Interface edits in an antibody Fv designed against a SAV-6107-like HEPN domain-containing protein from Nocardiopsis

Target sequence: MTAHHARPERPGRHAQLADMEDQLAGTLRTLVRAFAAHGIHLGAPEARSDVDVFRWQALVWRAADKVAEAHTADGRWWVTVVLQAAAREWVSAATQYTAYSRSGAPWCVRDFAAHAGQVGVMLGRWEARVGPTPEYVV

Starting Fv, numbered sequentially along each chain: VH: EVQLVQSGAEVKKPGESLRISCKGSGYTFTDYWITWVRQMPGKGLEWMGRIYPDDSDTNYSPSFQGHVTISADKSISTAYLQWSSLKASDTAMYYCARNLNMGILALGYWGQGTLVTVSS VL: DIQMTQSPSSLSASVGDRVTITCRASQSVFTFLNWYQQKPGKAPKLLIYAASNLESGVPSRFSGSGSGTDFTLTISSLQPEDFATYYCQQSQFSKPSTFGQGTKVEIK

All complex structures and effects on binding were computed, not measured.

Round 1. According to the model, proline in place of light-chain Gln92 likely diminished binding. This CDR-L3 glutamine had packed against target Gln23, whereas the variant could not be placed on the target with confidence. Proline may have been too short to keep the contact, or may have constrained the loop. The starting design remained the reference.

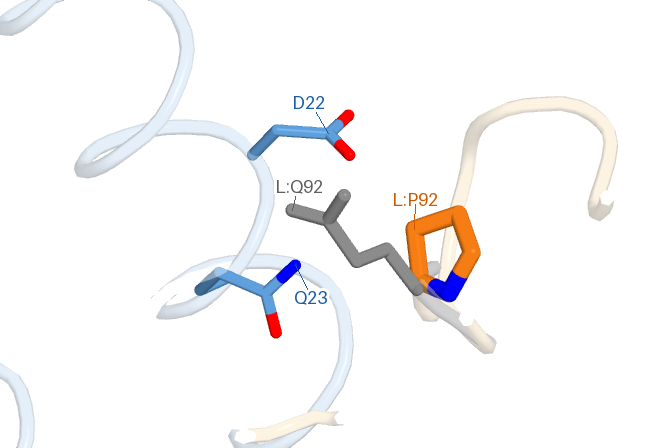
Proline in place of light-chain Gln92 near target Asp22 and Gln23, with the old side chain gray, the new one orange and target residues blue. Only one of the repeated predictions is pictured each time, with dashes for its possible hydrogen bonds; the description keeps to bonds found in a majority of the models.

Round 2. Leucine in place of heavy-chain Ile104 was combined with tyrosine in place of light-chain Phe93, and the predicted outcome was a large gain of affinity. In CDR-H3, leucine lay against target Gly120 as isoleucine had. In CDR-L3, tyrosine kept the backbone hydrogen bond to target Gln23 and the packing on target Gly26 and Thr27. These unchanged contacts did not explain the gain, and neither edit could be credited alone. Both entered the reference.

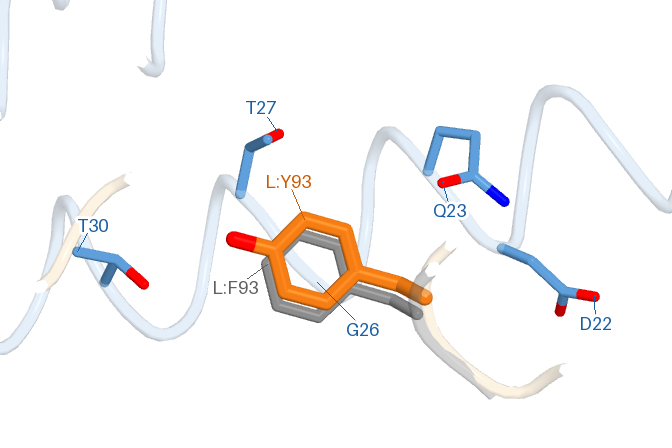
Tyrosine in place of light-chain Phe93, with target Gln23, Gly26, Thr27 and Thr30.

Round 3. With arginine in place of heavy-chain Asn101, the Fv was predicted to bind far more weakly than the reference. The CDR-H3 asparagine had rested on target Gly124, but the variant gave no reliable binding arrangement. Glycine lets a partner approach a helix closely, which may have left too little room for a long, charged side chain. Asn101 was retained.

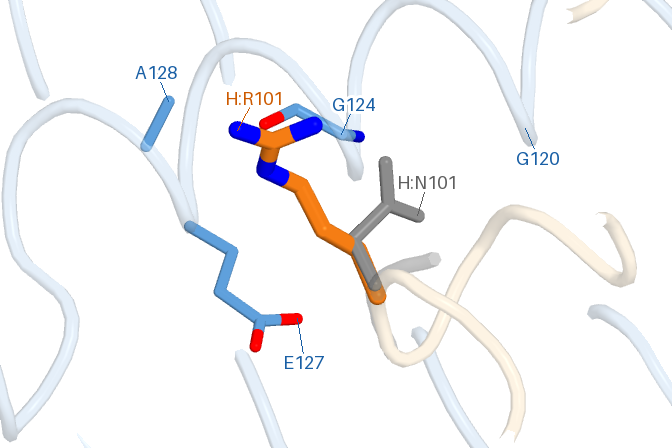
Arginine in place of heavy-chain Asn101, with target Gly120, Gly124, Glu127 and Ala128.

Round 4. Glycine in place of light-chain Ser28 improved predicted engagement of the target. The CDR-L1 serine had only grazed target Gln16, and glycine made no consistent contact. Elsewhere, heavy-chain Met102 gained packing on target Thr30 and light-chain Tyr93 on target Gln23, while heavy-chain Asp55 lost a salt bridge to target Arg29. The benefit was probably indirect, perhaps from a more flexible loop that let the Fv settle differently. This variant became the reference.

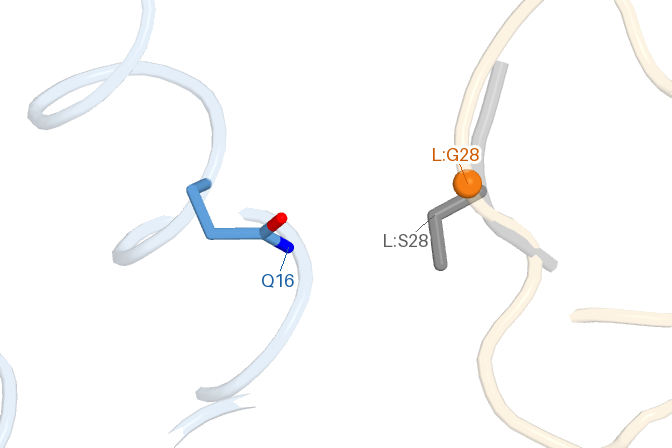
Glycine in place of light-chain Ser28, with target Gln16.

Round 5. The model indicated that tryptophan in place of heavy-chain Tyr32 likely diminished binding sharply. The CDR-H1 tyrosine had both packed on target Glu127 and hydrogen-bonded to it; tryptophan kept only the packing. Heavy-chain Asp31 also lost its salt bridge to target Arg33, and heavy-chain Met102 exchanged its backbone hydrogen bond and packing at target Thr30 for packing on target Arg33 and Trp126. The larger ring, lacking a hydroxyl to offer the carboxylate, apparently unsettled its neighbours too. The edit was discarded.

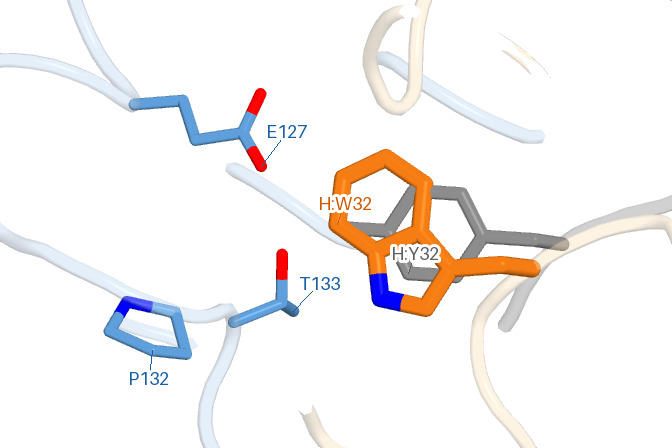
Tryptophan in place of heavy-chain Tyr32, with target Glu127, Pro132 and Thr133.

Round 6. For leucine in place of light-chain Phe30, the prediction was a large loss of affinity. This CDR-L1 ring had bridged two helical stretches of the target, touching Asp19, Met20 and Gln23 on one and Val109, Phe112 and Ala113 on the other. The variant's position on the target was uncertain. Although hydrophobic, leucine probably could not fill the space occupied by a flat aromatic ring. The reference stood.

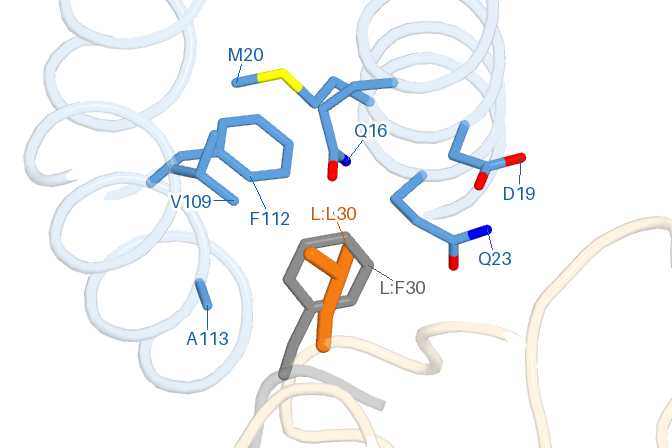
Leucine in place of light-chain Phe30, with target Asp19, Met20, Gln23, Val109, Phe112 and Ala113.

Round 7. Proline in place of light-chain Gln92, now evaluated in the updated reference, gave an Fv expected to bind more weakly. Where glutamine had packed on target Gln23, proline only brushed it, consistent with a side chain of insufficient reach. Gln92 was kept.

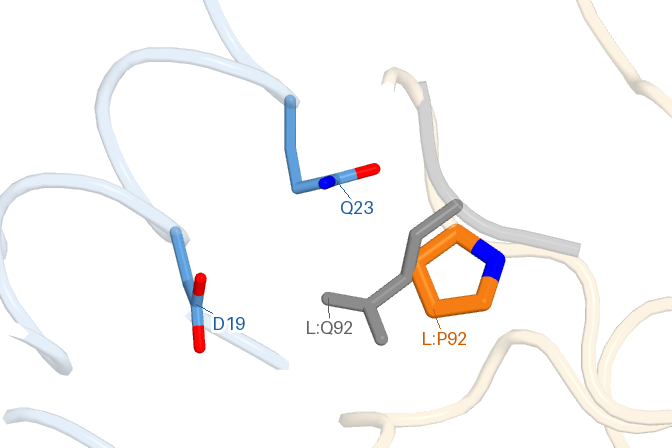
Proline in place of light-chain Gln92, with target Asp19 and Gln23.

Round 8. Serine in place of light-chain Tyr93 caused a large loss in modelled engagement. The backbone hydrogen bond to target Gln23 survived, but the packing on target Gln23, Gly26 and Thr27 disappeared. A new contact between light-chain Phe32 and target Gly117 did not compensate. Since phenylalanine and tyrosine had both covered this helical surface, the position appeared to need a ring, for which a hydroxyl alone was no substitute. Tyr93 stayed.

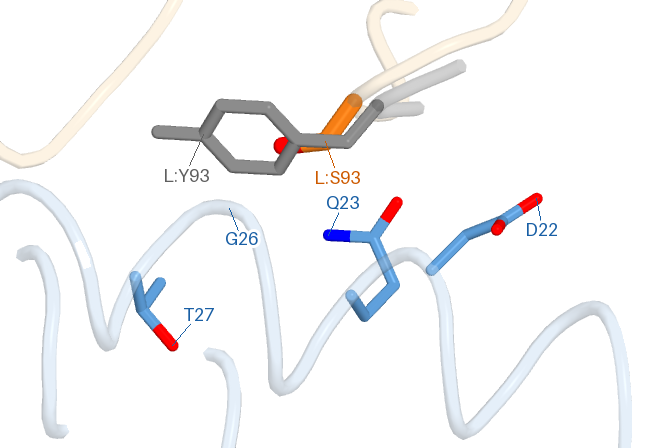
Serine in place of light-chain Tyr93, with target Asp22, Gln23, Gly26 and Thr27.

Round 9. By the model's account, serine in place of light-chain Phe32, together with glutamate in place of light-chain Gln92, likely weakened binding greatly. Both original residues had packed on target Gln23, and the CDR-L1 phenylalanine also on target Ala116. No dependable complex emerged. Removing the ring, or adding negative charge near target Asp19, could have been responsible, but the effects could not be separated. Neither edit was kept.

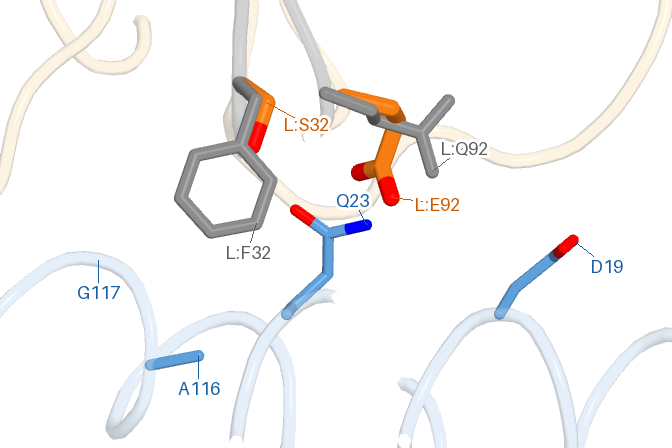
Serine in place of light-chain Phe32 and glutamate in place of light-chain Gln92, laid onto the earlier design's pose, with target Asp19, Gln23, Ala116 and Gly117.

Round 10. Asparagine in place of heavy-chain Leu104 produced a predicted gain of affinity. Leucine had simply packed on target Gly120, whereas asparagine formed a hydrogen bond to its backbone. Glycine leaves the main chain accessible, so a small amide probably made better use of this spot than either leucine or isoleucine. The edit was carried into the reference.

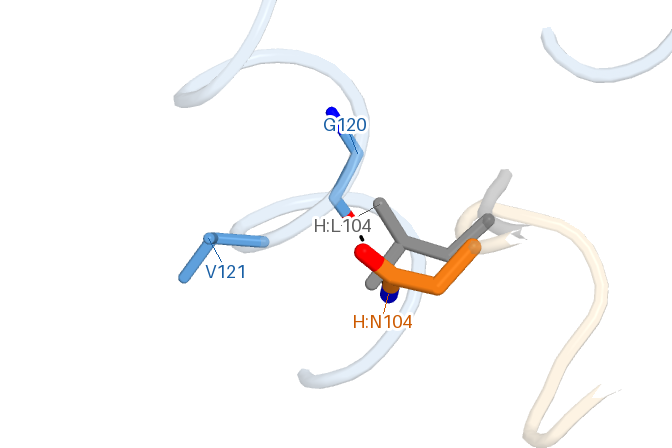
Asparagine in place of heavy-chain Leu104, with target Gly120 and Val121.

Round 11. With glycine in place of light-chain Tyr49, the Fv was computed to bind less strongly than the reference. This framework tyrosine had made only marginal contact with target Val121, and glycine made none that persisted. The hydrogen bond from heavy-chain Asn104 to target Gly120 was also lost, suggesting that the ring helped hold CDR-H3 in position. The edit was dropped.

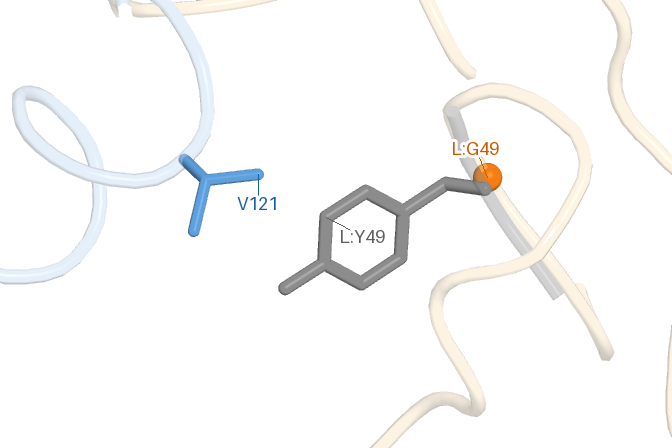
Glycine in place of light-chain Tyr49, with target Val121.

Round 12. Leucine in place of light-chain Phe30, paired with lysine in place of light-chain Thr31, severely reduced predicted engagement. The phenylalanine had spanned the patch around target Met20 and Phe112, while the threonine had packed on target Ala113 and hydrogen-bonded to its backbone. The model found no convincing placement for the variant. Leucine alone had already been very unfavourable in round 6, so the effect of lysine remained unknown. The reference was unchanged.

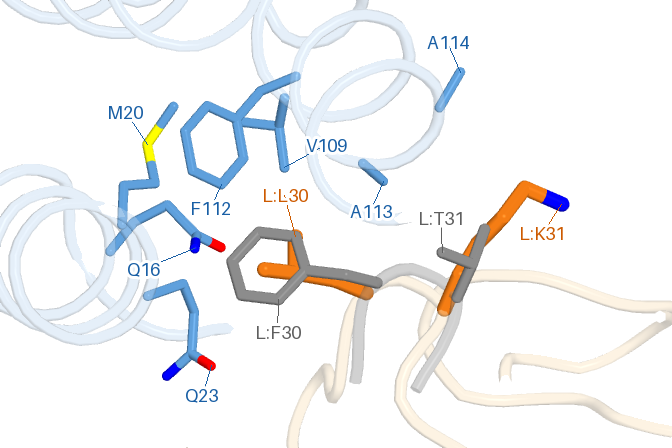
Leucine in place of light-chain Phe30 and lysine in place of light-chain Thr31, with target Met20, Gln23, Val109, Phe112, Ala113 and Ala114.

Round 13. The model suggested that threonine in place of light-chain Gln92 likely reduced binding. Like proline, threonine scarcely reached target Gln23. Light-chain Ser94 gained a hydrogen bond to target Asp19, but light-chain Ser26 lost its main-chain hydrogen bond with target Glu9. Similar results from two shorter residues implied that the length of glutamine mattered, and it was retained.

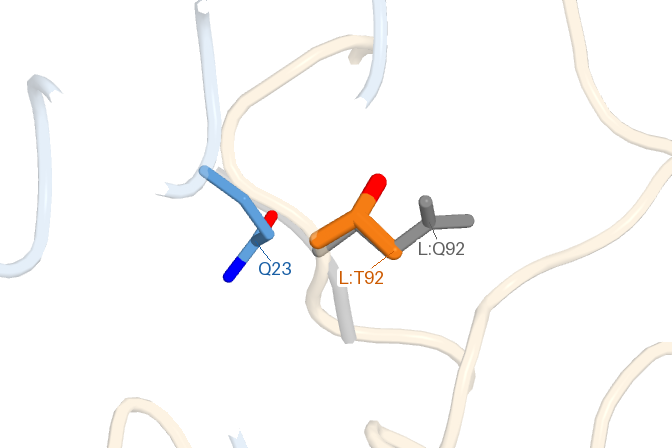
Threonine in place of light-chain Gln92, with target Gln23.

Round 14. For tyrosine in place of both light-chain Phe30 and light-chain Phe32, the predicted outcome was a steep fall in affinity. Phe30 had occupied the largely nonpolar patch between the target helices, and Phe32 had lain against target Gln23 and Ala116. The modelled arrangement of the variant was unreliable. An added hydroxyl may have been crowded or buried without a partner, although neither position could be singled out. Both phenylalanines were kept.

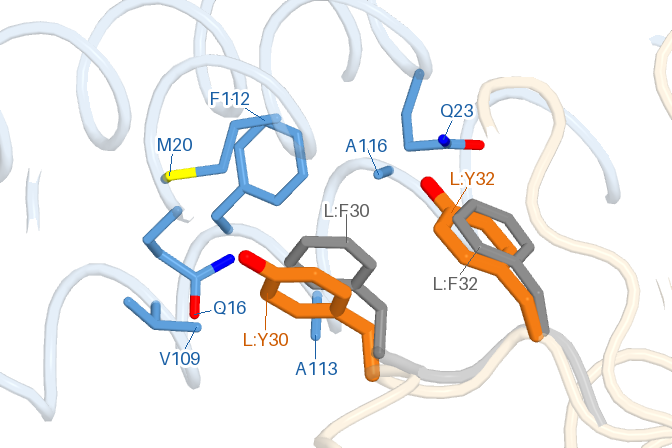
Tyrosine in place of light-chain Phe30 and Phe32, laid onto the earlier design's pose, with target Met20, Gln23, Val109, Phe112, Ala113 and Ala116.

Round 15. Leucine in place of light-chain Phe30, evaluated alone with heavy-chain Asn104 now present, gave an Fv predicted to bind far more weakly than the reference. Leucine still packed on target Phe112 and Ala113 but lost target Asp19, Met20, Gln23 and Val109. This supported the inference that the ring was needed to reach both helical stretches. The edit was not adopted.

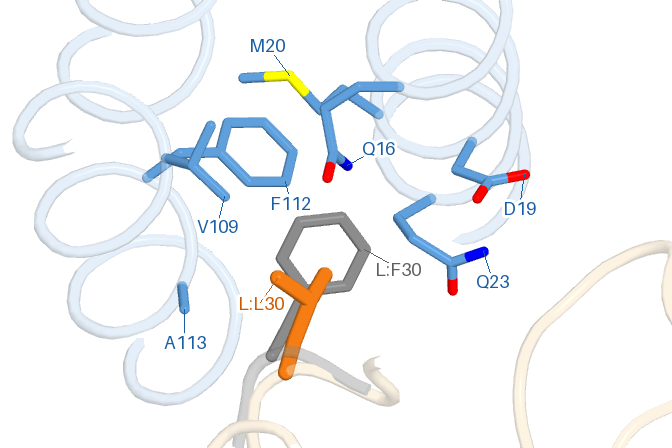
Leucine in place of light-chain Phe30, with target Gln16, Asp19, Met20, Gln23, Val109, Phe112 and Ala113.

The best design was the reference established in round 10. Relative to the start, it carried asparagine in place of heavy-chain Ile104, glycine in place of light-chain Ser28 and tyrosine in place of light-chain Phe93. Its interface was modelled with confidence, and its predicted binding was far stronger.

Final sequence: VH: EVQLVQSGAEVKKPGESLRISCKGSGYTFTDYWITWVRQMPGKGLEWMGRIYPDDSDTNYSPSFQGHVTISADKSISTAYLQWSSLKASDTAMYYCARNLNMGNLALGYWGQGTLVTVSS VL: DIQMTQSPSSLSASVGDRVTITCRASQGVFTFLNWYQQKPGKAPKLLIYAASNLESGVPSRFSGSGSGTDFTLTISSLQPEDFATYYCQQSQYSKPSTFGQGTKVEIK

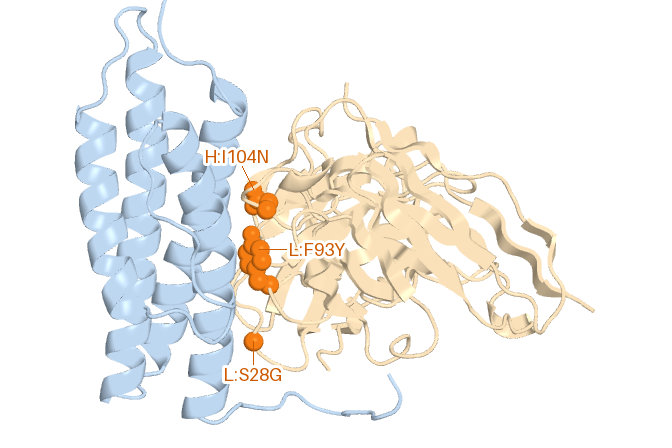
The final complex, with the target pale blue, the binder pale orange and side chains that differ from the start as orange spheres.

On the light-chain side, the predictions favoured phenylalanine at position 30 to bridge the target helices, an aromatic ring at 93 over target Gly26 and Thr27, and a long, neutral glutamine at 92 against target Gln23. They also favoured glycine at 28 and the framework tyrosine at 49, probably for indirect reasons. Light-chain Thr31 and Phe32 contacted target Ala113 and Ala116, respectively, but were never varied alone.

On the heavy-chain side, the predictions favoured tyrosine at position 32 to hydrogen-bond with target Glu127, and compact asparagines at 101 and 104 facing target Gly124 and Gly120. Heavy-chain Met102 and the salt bridges went untested; these joined heavy-chain Asp31 and Asp54 to target Arg33, heavy-chain Asp57 to target Arg29 and Arg48, and light-chain Lys95 to target Asp19. The predictions argued against shrinking light-chain residues 30, 49, 92 or 93, placing tyrosine at light-chain 30 and 32 together, and adding bulk at heavy-chain 32 or 101.